The target is a type II toxin-antitoxin system RelE family toxin from Rothia nasimurium.

Target sequence: MAYKVTLSRQAEKFLDRLLVGDRNSALDIHRALKELAENPRPIGSQKLEGSKNSYRIKVKVYRVLYRIDGDRIVVEVFKIGHRREVYRGL

Starting nanobody, numbered sequentially along the chain: QVQLVESGGGLVQAGGSLRLSCAASGSIADLLFMGWYRQAPGKQRELVAAIISGRRPQYADSVKGRFTLSRDNAKNTVYLQMNSLKPEDTAVYYCNVVDDDDYWGQGTQVTVSS

Predicted starting complex, target first:
């Protein structure tokens, strides 16, 4: 029923730094990640163009990029970052 | 819905240690956020140490390596172990927890003399 949410090393480090610099945004992102465990395609989620199973959600100026593995019931958060930076290198 | 009681503050010489305690009136196992802030006279309240549920503790750069955040779910208590204390650590220390709401303790004074 609930998906397991895993974070890449980049995503973990981003959240760790954000907690120190902007607690409320870090908490909002954490709440959004918990929501993904219950529903990996919440309202406002958007499929990334040119991908089979990659999506993004918005949290304030930040973006959470993730993949859904329905077979293993896993959400893989592969990048978190500011909206102006997060799409670079994709 | 959560009441917080802080203890363990006091006067200590530089280089000394203190352990702050924050006892919660309810279970802390499922809280979203638990942390310690401090505020020195004339300064803004700043984060000292914090934990989001399911993640490792995070520390302000100024206390990293000297302070350790821990918890005891059986006692519903959050701890801040403060070692190698410096005069600049002098402040009122506040416990903070977040569930659906944001809860704060009354604060405990820590004074580090040279």
């Amino acid at each position: 029923m609930a998906y397991k949410v895993t974070l890449s090393r980049q995503a973990e480090k981003f959240l760790d730094r954000l907690l120190v610099g902007d607690r409320n945004s870090a908490l909002d992102i954490h709440r959004a990640l918990k929501e993904l465990a219950e529903n990996p395609r919440p309202i406002g989620s958007q499929k990334l163009e040119g991908s089979k199973n990659s999506y993004r959600i918005k949290v304030k100026v930040y973006r959470v990029l993730y993949r859904i593995d329905g077979d293993r019931i896993v959400v893989e958060v592969f990048k978190i970052g500011h909206r102006r930076e997060v799409y670079r290198g994709l | 819905q959560v009441q917080l009681v802080e203890s363990g503050g006091g006067l200590v010489q530089a280089g000394g240690s203190l352990r702050l305690s924050c006892a919660a009136s309810g279970s802390i196992a499922d809280l979203l956020f638990m942390g310690w802030y401090r505020q020195a006279p004339g300064k803004q309240r700043e984060l000292v140490a914090a934990i989001i549920s399911g993640r490792r503790p995070q520390y302000a750069d100024s206390v990293k390596g000297r302070f350790t955040l821990s918890r005891d779910n059986a006692k519903n208590t959050v701890y801040l172990q403060m070692n190698s204390l410096k005069p600049e650590d002098t402040a009122v220390y506040y416990c903070n927890v977040v569930d659906d709401d944001d809860y704060w303790g009354q604060g405990t004074q820590v004074t580090v003399s040279s």

All structures and outcomes here come from computed predictions, not from binding measurements.

## Variant 1

Problem: What follows from swapping the binder's Asp99 to Glu in CDR3?

Solution: The swap is predicted to be tolerated. Both acids only graze target Arg31, so the extra length seems to matter little. The starting design remains the current lead.

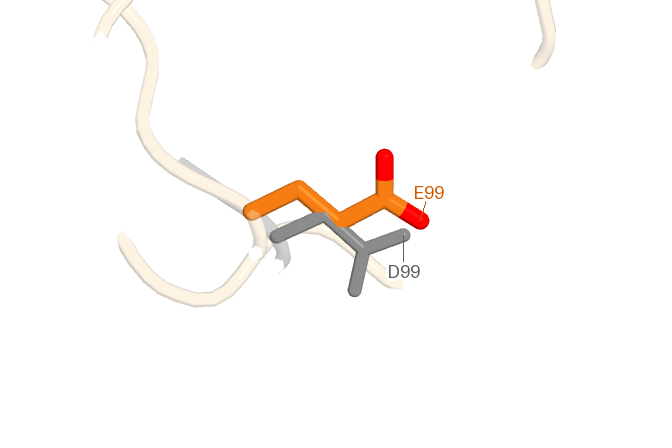
Asp99 to Glu, with no target residue near enough to draw; close-ups show old side chains in gray, new ones in orange and target residues in blue. Here and below, any dashes link polar atoms that lie close in one sampled model; the description keeps to bonds found in a majority of the models.

## Variant 2

Problem: How does Ser53 to Glu in CDR2 fare?

Solution: It is predicted to be advantageous and becomes the current lead. Serine only brushes target His30. Glutamate packs against it and forms a salt bridge with target Lys34, probably benefiting from both reach and negative charge.

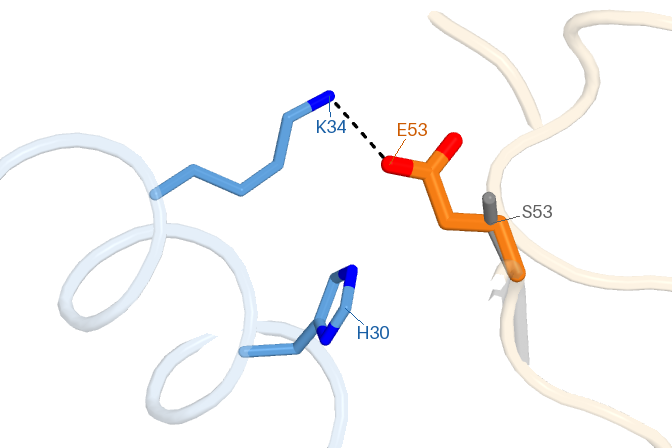
Ser53 to Glu, with target His30 and Lys34.

## Variant 3

Problem: Does Ile52 to Leu in CDR2 matter?

Solution: This swap is predicted to be highly advantageous and is carried forward. Both isomers pack against target Leu19 and His30, but leucine trades target Ala26 and Leu27 for Leu15. Branching farther from the backbone may fit this largely nonpolar patch better.

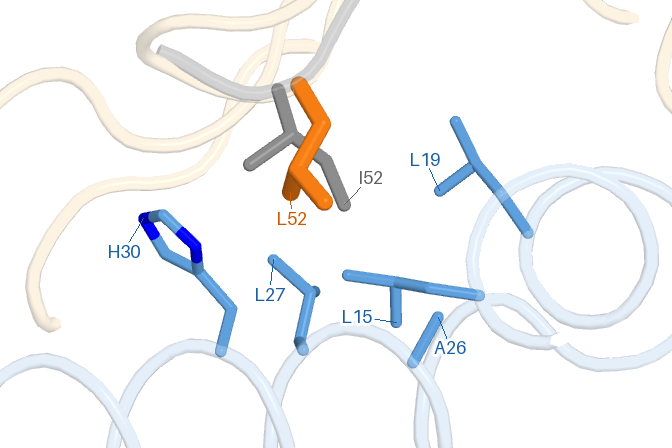
Ile52 to Leu, with target Leu15, Leu19, Ala26, Leu27 and His30.

## Variant 4

Problem: What about Tyr59 to Asn in CDR2?

Solution: The variant is predicted to be tolerated, leaving the current lead in place. Either side chain just skims target Val20, suggesting that the ring is dispensable.

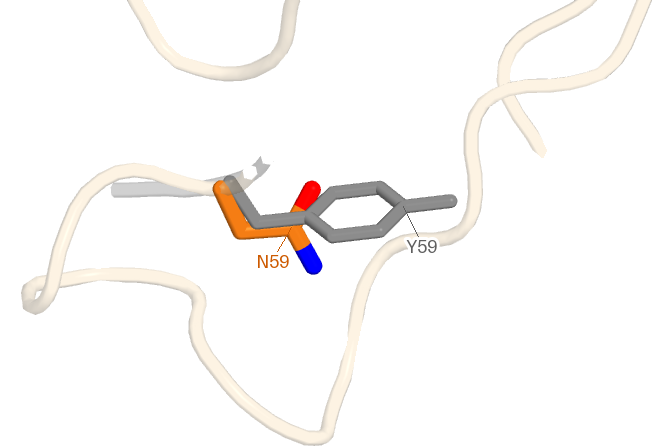
Tyr59 to Asn, with no target residue in drawing range.

## Variant 5

Problem: What happens with Phe33 to Ile in CDR1 plus Gln58 to His in CDR2?

Solution: The pair is predicted to be severely damaging and is dropped. In the current lead, Phe33 lies against target Leu19 and Arg23, and Gln58 against target Asp16 and Leu19. The variant cannot be placed reliably on the target, and neither swap can be blamed individually.

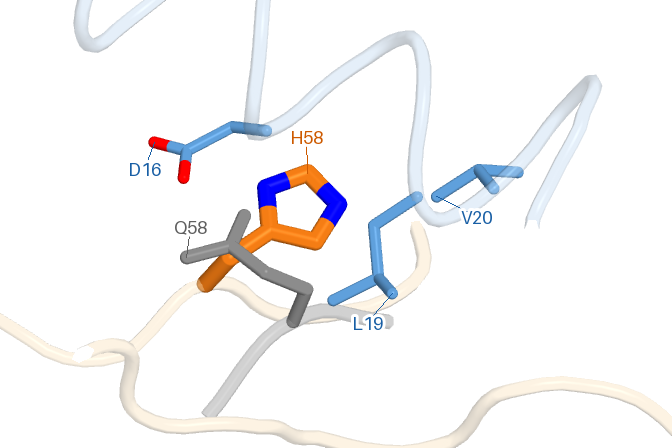
Gln58 to His, with target Asp16, Leu19 and Val20.

## Variant 6

Problem: How does Glu53 to Asp in CDR2 compare with the current lead?

Solution: It is predicted to be very damaging, so glutamate stays. Aspartate keeps the salt bridge to target Lys34 but loses glutamate's hydrogen bond to target His30. The shorter acid apparently cannot serve both partners.

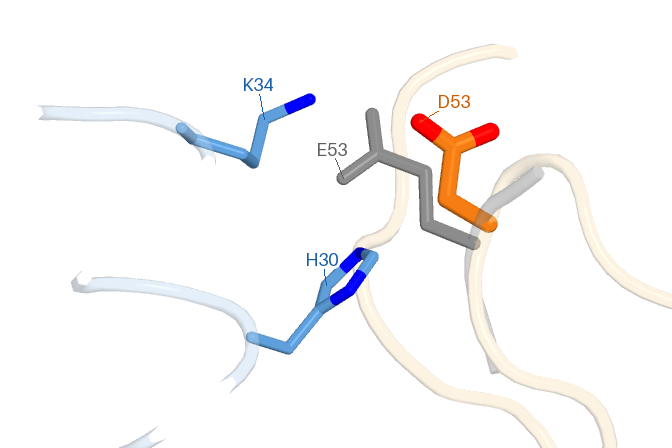
Glu53 to Asp, with target His30 and Lys34.

## Variant 7

Problem: What does Tyr59 to Ile do in CDR2?

Solution: The swap is predicted to be damaging and is set aside. Tyrosine's faint touch on target Val20 disappears, but so small a loss hardly explains the result.

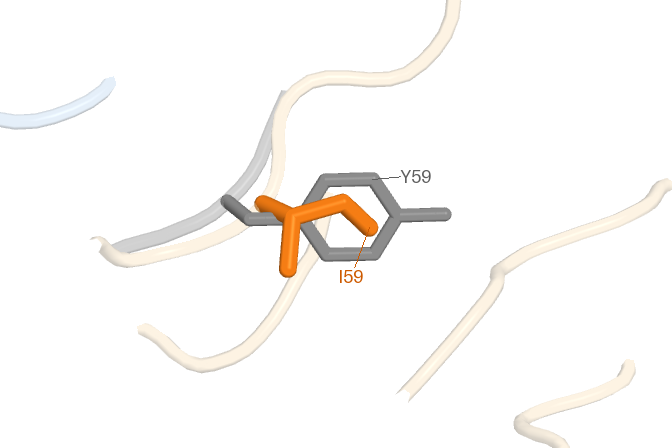
Tyr59 to Ile, with no target residue close enough to show.

## Variant 8

Problem: How do Phe33 to Asp in CDR1 and Gln58 to Lys in CDR2 fare together?

Solution: This combination is predicted to be severely damaging and is discarded. Again, no reliable binding arrangement emerges. Both old residues pack against target Leu19, a nonpolar neighbor that may suit charges poorly, though the two effects cannot be separated.

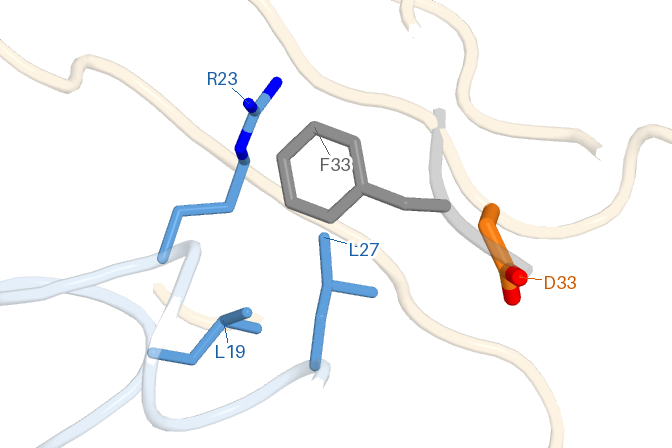
Phe33 to Asp, laid onto the earlier design's pose, with target Leu19, Arg23 and Leu27.

## Variant 9

Problem: What is the effect of Arg55 to Asn in CDR2?

Solution: It is predicted to be highly damaging, and arginine stays. Arginine packs against target Glu12 and forms a salt bridge with target Asp16, whereas asparagine only grazes target Leu15. This acidic patch appears to need a long, positive partner.

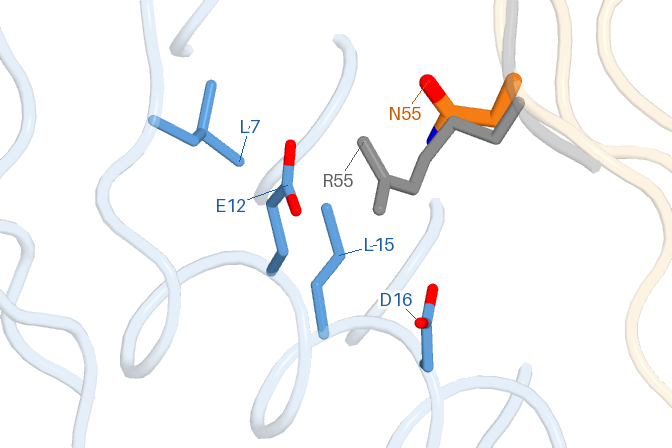
Arg55 to Asn, with target Leu7, Glu12, Leu15 and Asp16.

## Variant 10

Problem: Where does Leu32 to Phe in CDR1 take the design?

Solution: The variant is predicted to be very damaging and is not kept. Leucine rests against target Arg31, and phenylalanine adds target Leu27 and His30. However, binder Asp99 loses its backbone hydrogen bond to Arg31, so the ring may disturb the neighboring fit.

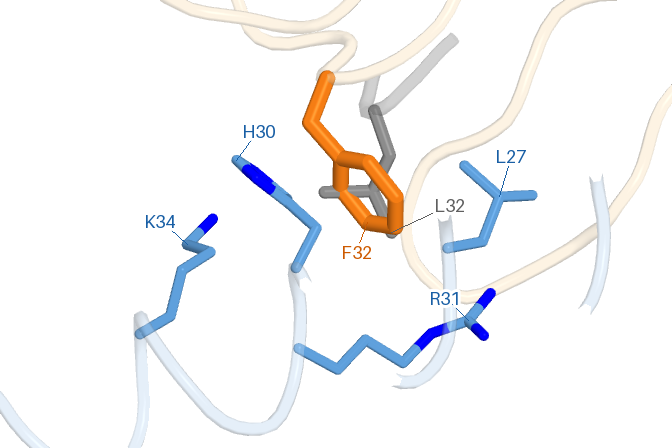
Leu32 to Phe, with target Leu27, His30, Arg31 and Lys34.

## Variant 11

Problem: What comes of Leu32 to Asn in CDR1 with Asp99 to Ser in CDR3?

Solution: Together they are predicted to be damaging, and the current lead stands. Asn32 leaves target Arg31 to pack against target His30 and hydrogen-bond to target Lys34. Ser99 keeps the backbone bond to Arg31. Lost packing or lost negative charge could be responsible.

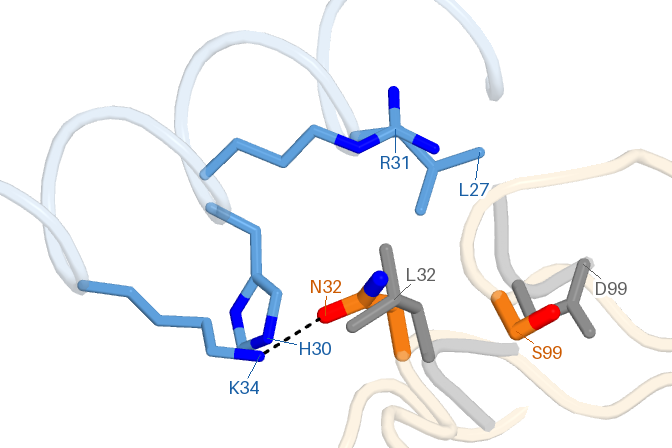
Leu32 to Asn and Asp99 to Ser, with target Leu27, His30, Arg31 and Lys34.

## Variant 12

Problem: How does the design respond to Val98 to Asp in CDR3?

Solution: This swap is predicted to be strongly damaging, so valine remains. Both residues pack against target Leu27, and aspartate adds salt bridges to target Arg23 and Arg31. These may not repay the cost of putting a charge against leucine and losing binder Asp99's backbone bond to Arg31.

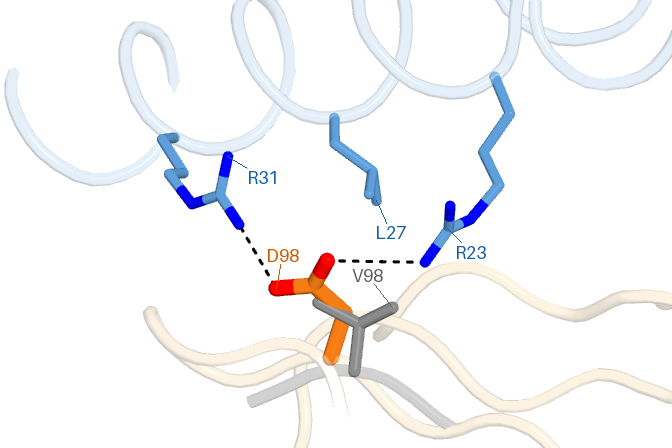
Val98 to Asp, with target Arg23, Leu27 and Arg31.

## Variant 13

Problem: What if CDR2 takes both Leu52 to Phe and Tyr59 to Phe?

Solution: The pair is predicted to be highly damaging and is dropped. Position 52 trades target Leu15 for Leu27, position 59 stops brushing target Val20, and binder Glu53 loses its hydrogen bond to target His30. Extra bulk at 52 may shift the interface, but neither swap is tested alone.

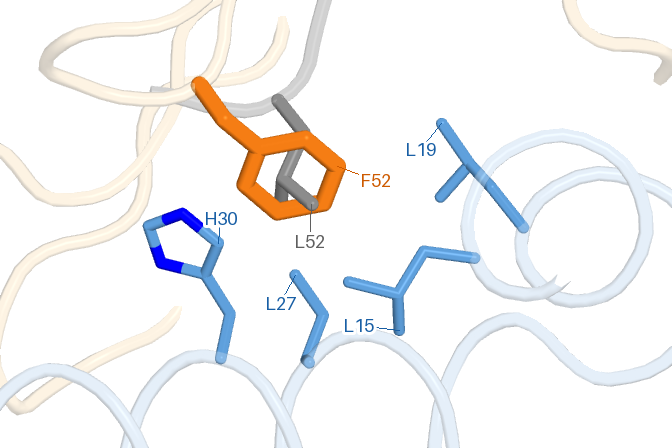
Leu52 to Phe, with target Leu15, Leu19, Leu27 and His30.

## Variant 14

Problem: What does Arg55 to His in CDR2 bring?

Solution: It is predicted to be damaging and is not adopted. The salt bridge to target Asp16 gives way to glancing contacts with target Leu7, Leu15, Asp16 and His30. Shorter and mostly neutral, histidine probably lacks arginine's reach and charge.

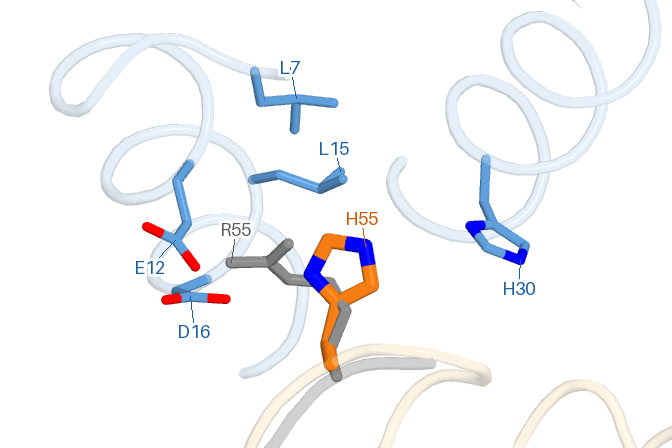
Arg55 to His, with target Leu7, Glu12, Leu15, Asp16 and His30.

## Variant 15

Problem: And Leu52 to His in CDR2?

Solution: The variant is predicted to be severely damaging, so leucine stays. Packing against target Leu15, Leu19 and His30 dwindles to light touches on target Asp16, Leu19 and His30. A polar ring seems ill suited to these leucines.

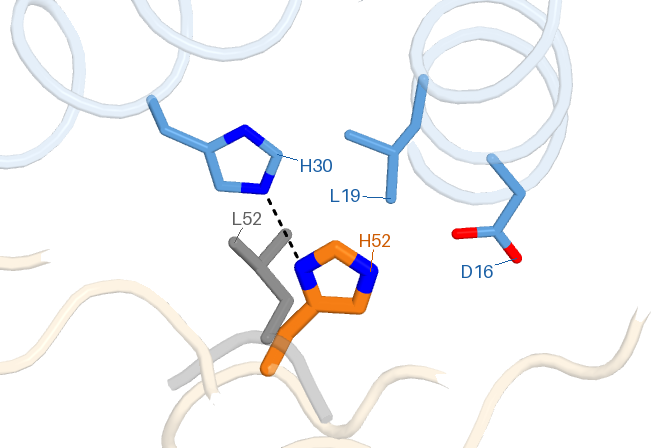
Leu52 to His, with the old binder laid onto the new pose, beside target Asp16, Leu19 and His30.

## Variant 16

Problem: How do the binder's Leu31 to Ala and Met34 to Leu, both in CDR1, turn out?

Solution: They are predicted to be advantageous, giving a new current lead. Neither position touches the target consistently before or after, so contacts offer no explanation. Either swap, or both, might help shape the loop.

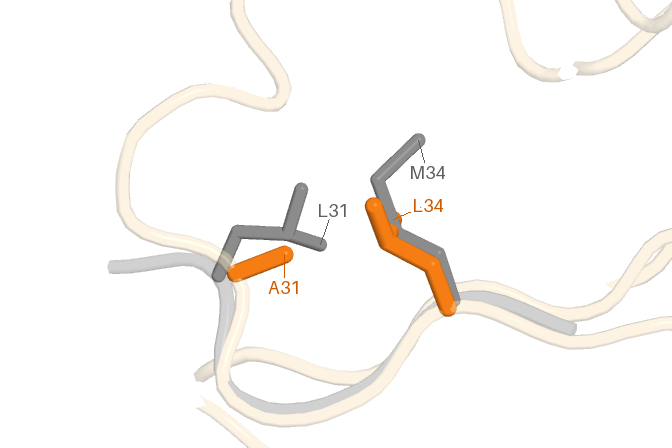
Leu31 to Ala and Met34 to Leu, with no target residue near enough to draw.

## Variant 17

Problem: What results from Gln58 to Tyr in CDR2?

Solution: The swap is predicted to be very damaging and is set aside. Tyrosine still packs against target Asp16 but loses glutamine's hydrogen bond to it, and trades target Leu19 for Val20. Binder Glu53 also leaves target His30, suggesting that the ring displaces the loop.

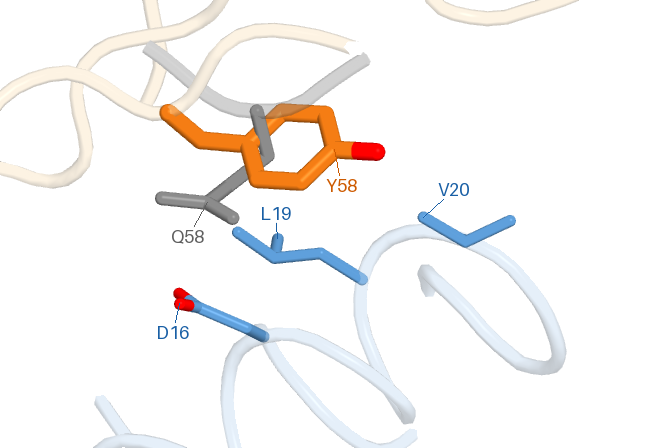
Gln58 to Tyr, with target Asp16, Leu19 and Val20.

## Variant 18

Problem: How does Glu53 to Tyr in CDR2 combine with Asp102 to Asn in CDR3?

Solution: The combination is predicted to be highly damaging and is discarded. Tyr53 packs against target Leu33 and Lys34, giving up the Lys34 salt bridge and the contacts with target His30. At 102, a salt bridge to target Arg23 becomes a hydrogen bond. Losing either charge could contribute.

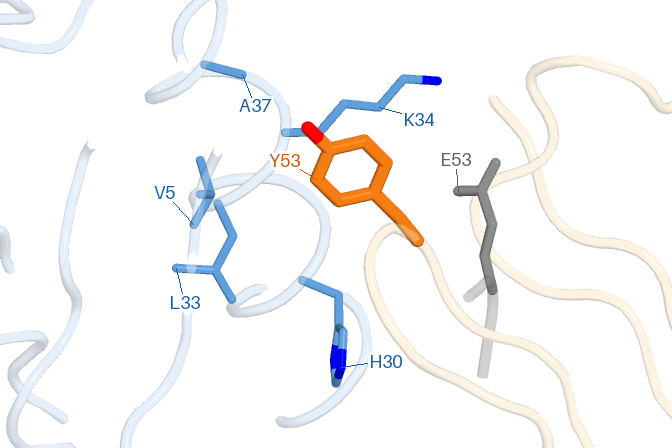
Glu53 to Tyr, with target Val5, His30, Leu33, Lys34 and Ala37.

## What this target wants

The best design is variant 16, predicted to be far better than the start, with a confidently modelled interface. It carries Leu31 to Ala, Met34 to Leu, Ile52 to Leu and Ser53 to Glu.

Final sequence: QVQLVESGGGLVQAGGSLRLSCAASGSIADALFLGWYRQAPGKQRELVAAILEGRRPQYADSVKGRFTLSRDNAKNTVYLQMNSLKPEDTAVYYCNVVDDDDYWGQGTQVTVSS

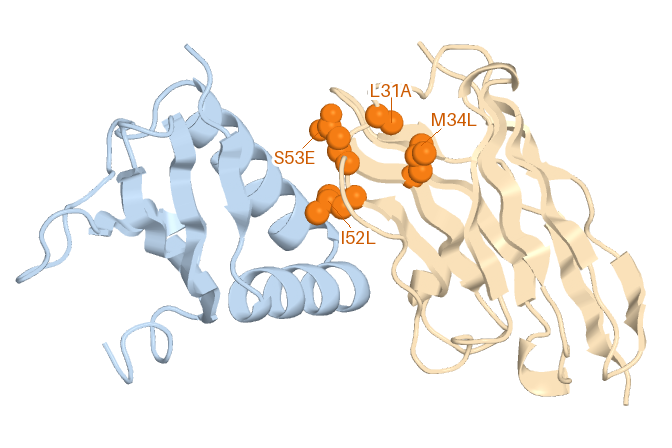
The final complex, with the target pale blue, the binder pale orange and side chains that differ from the start as orange spheres.

The predictions favor a nonpolar center on the target's helices: binder Leu52 against target Leu15, Leu19 and His30, and binder Val98 against target Leu27. Binder Leu32 rests on target Arg31, and framework Leu47 on target Val20. Binder Phe33 covers target Leu19 and Arg23, though it is never swapped alone.

Around this center, they favor polar side chains with the right reach. Binder Glu53 spans target His30 and Lys34, Arg55 pairs with target Glu12 and Asp16, and Gln58 hydrogen-bonds to target Asp16. Binder Asn96 and Asp102 hold target Arg23. Away from the interface, binder Ala31 and Leu34 are favored as a pair.

The predictions argue against rings at binder positions 32, 52 and 58, a shorter acid at 53, short neutral residues at 55, isoleucine at 59 and aspartate at 98. Extra contacts, even salt bridges, do not by themselves improve predicted binding.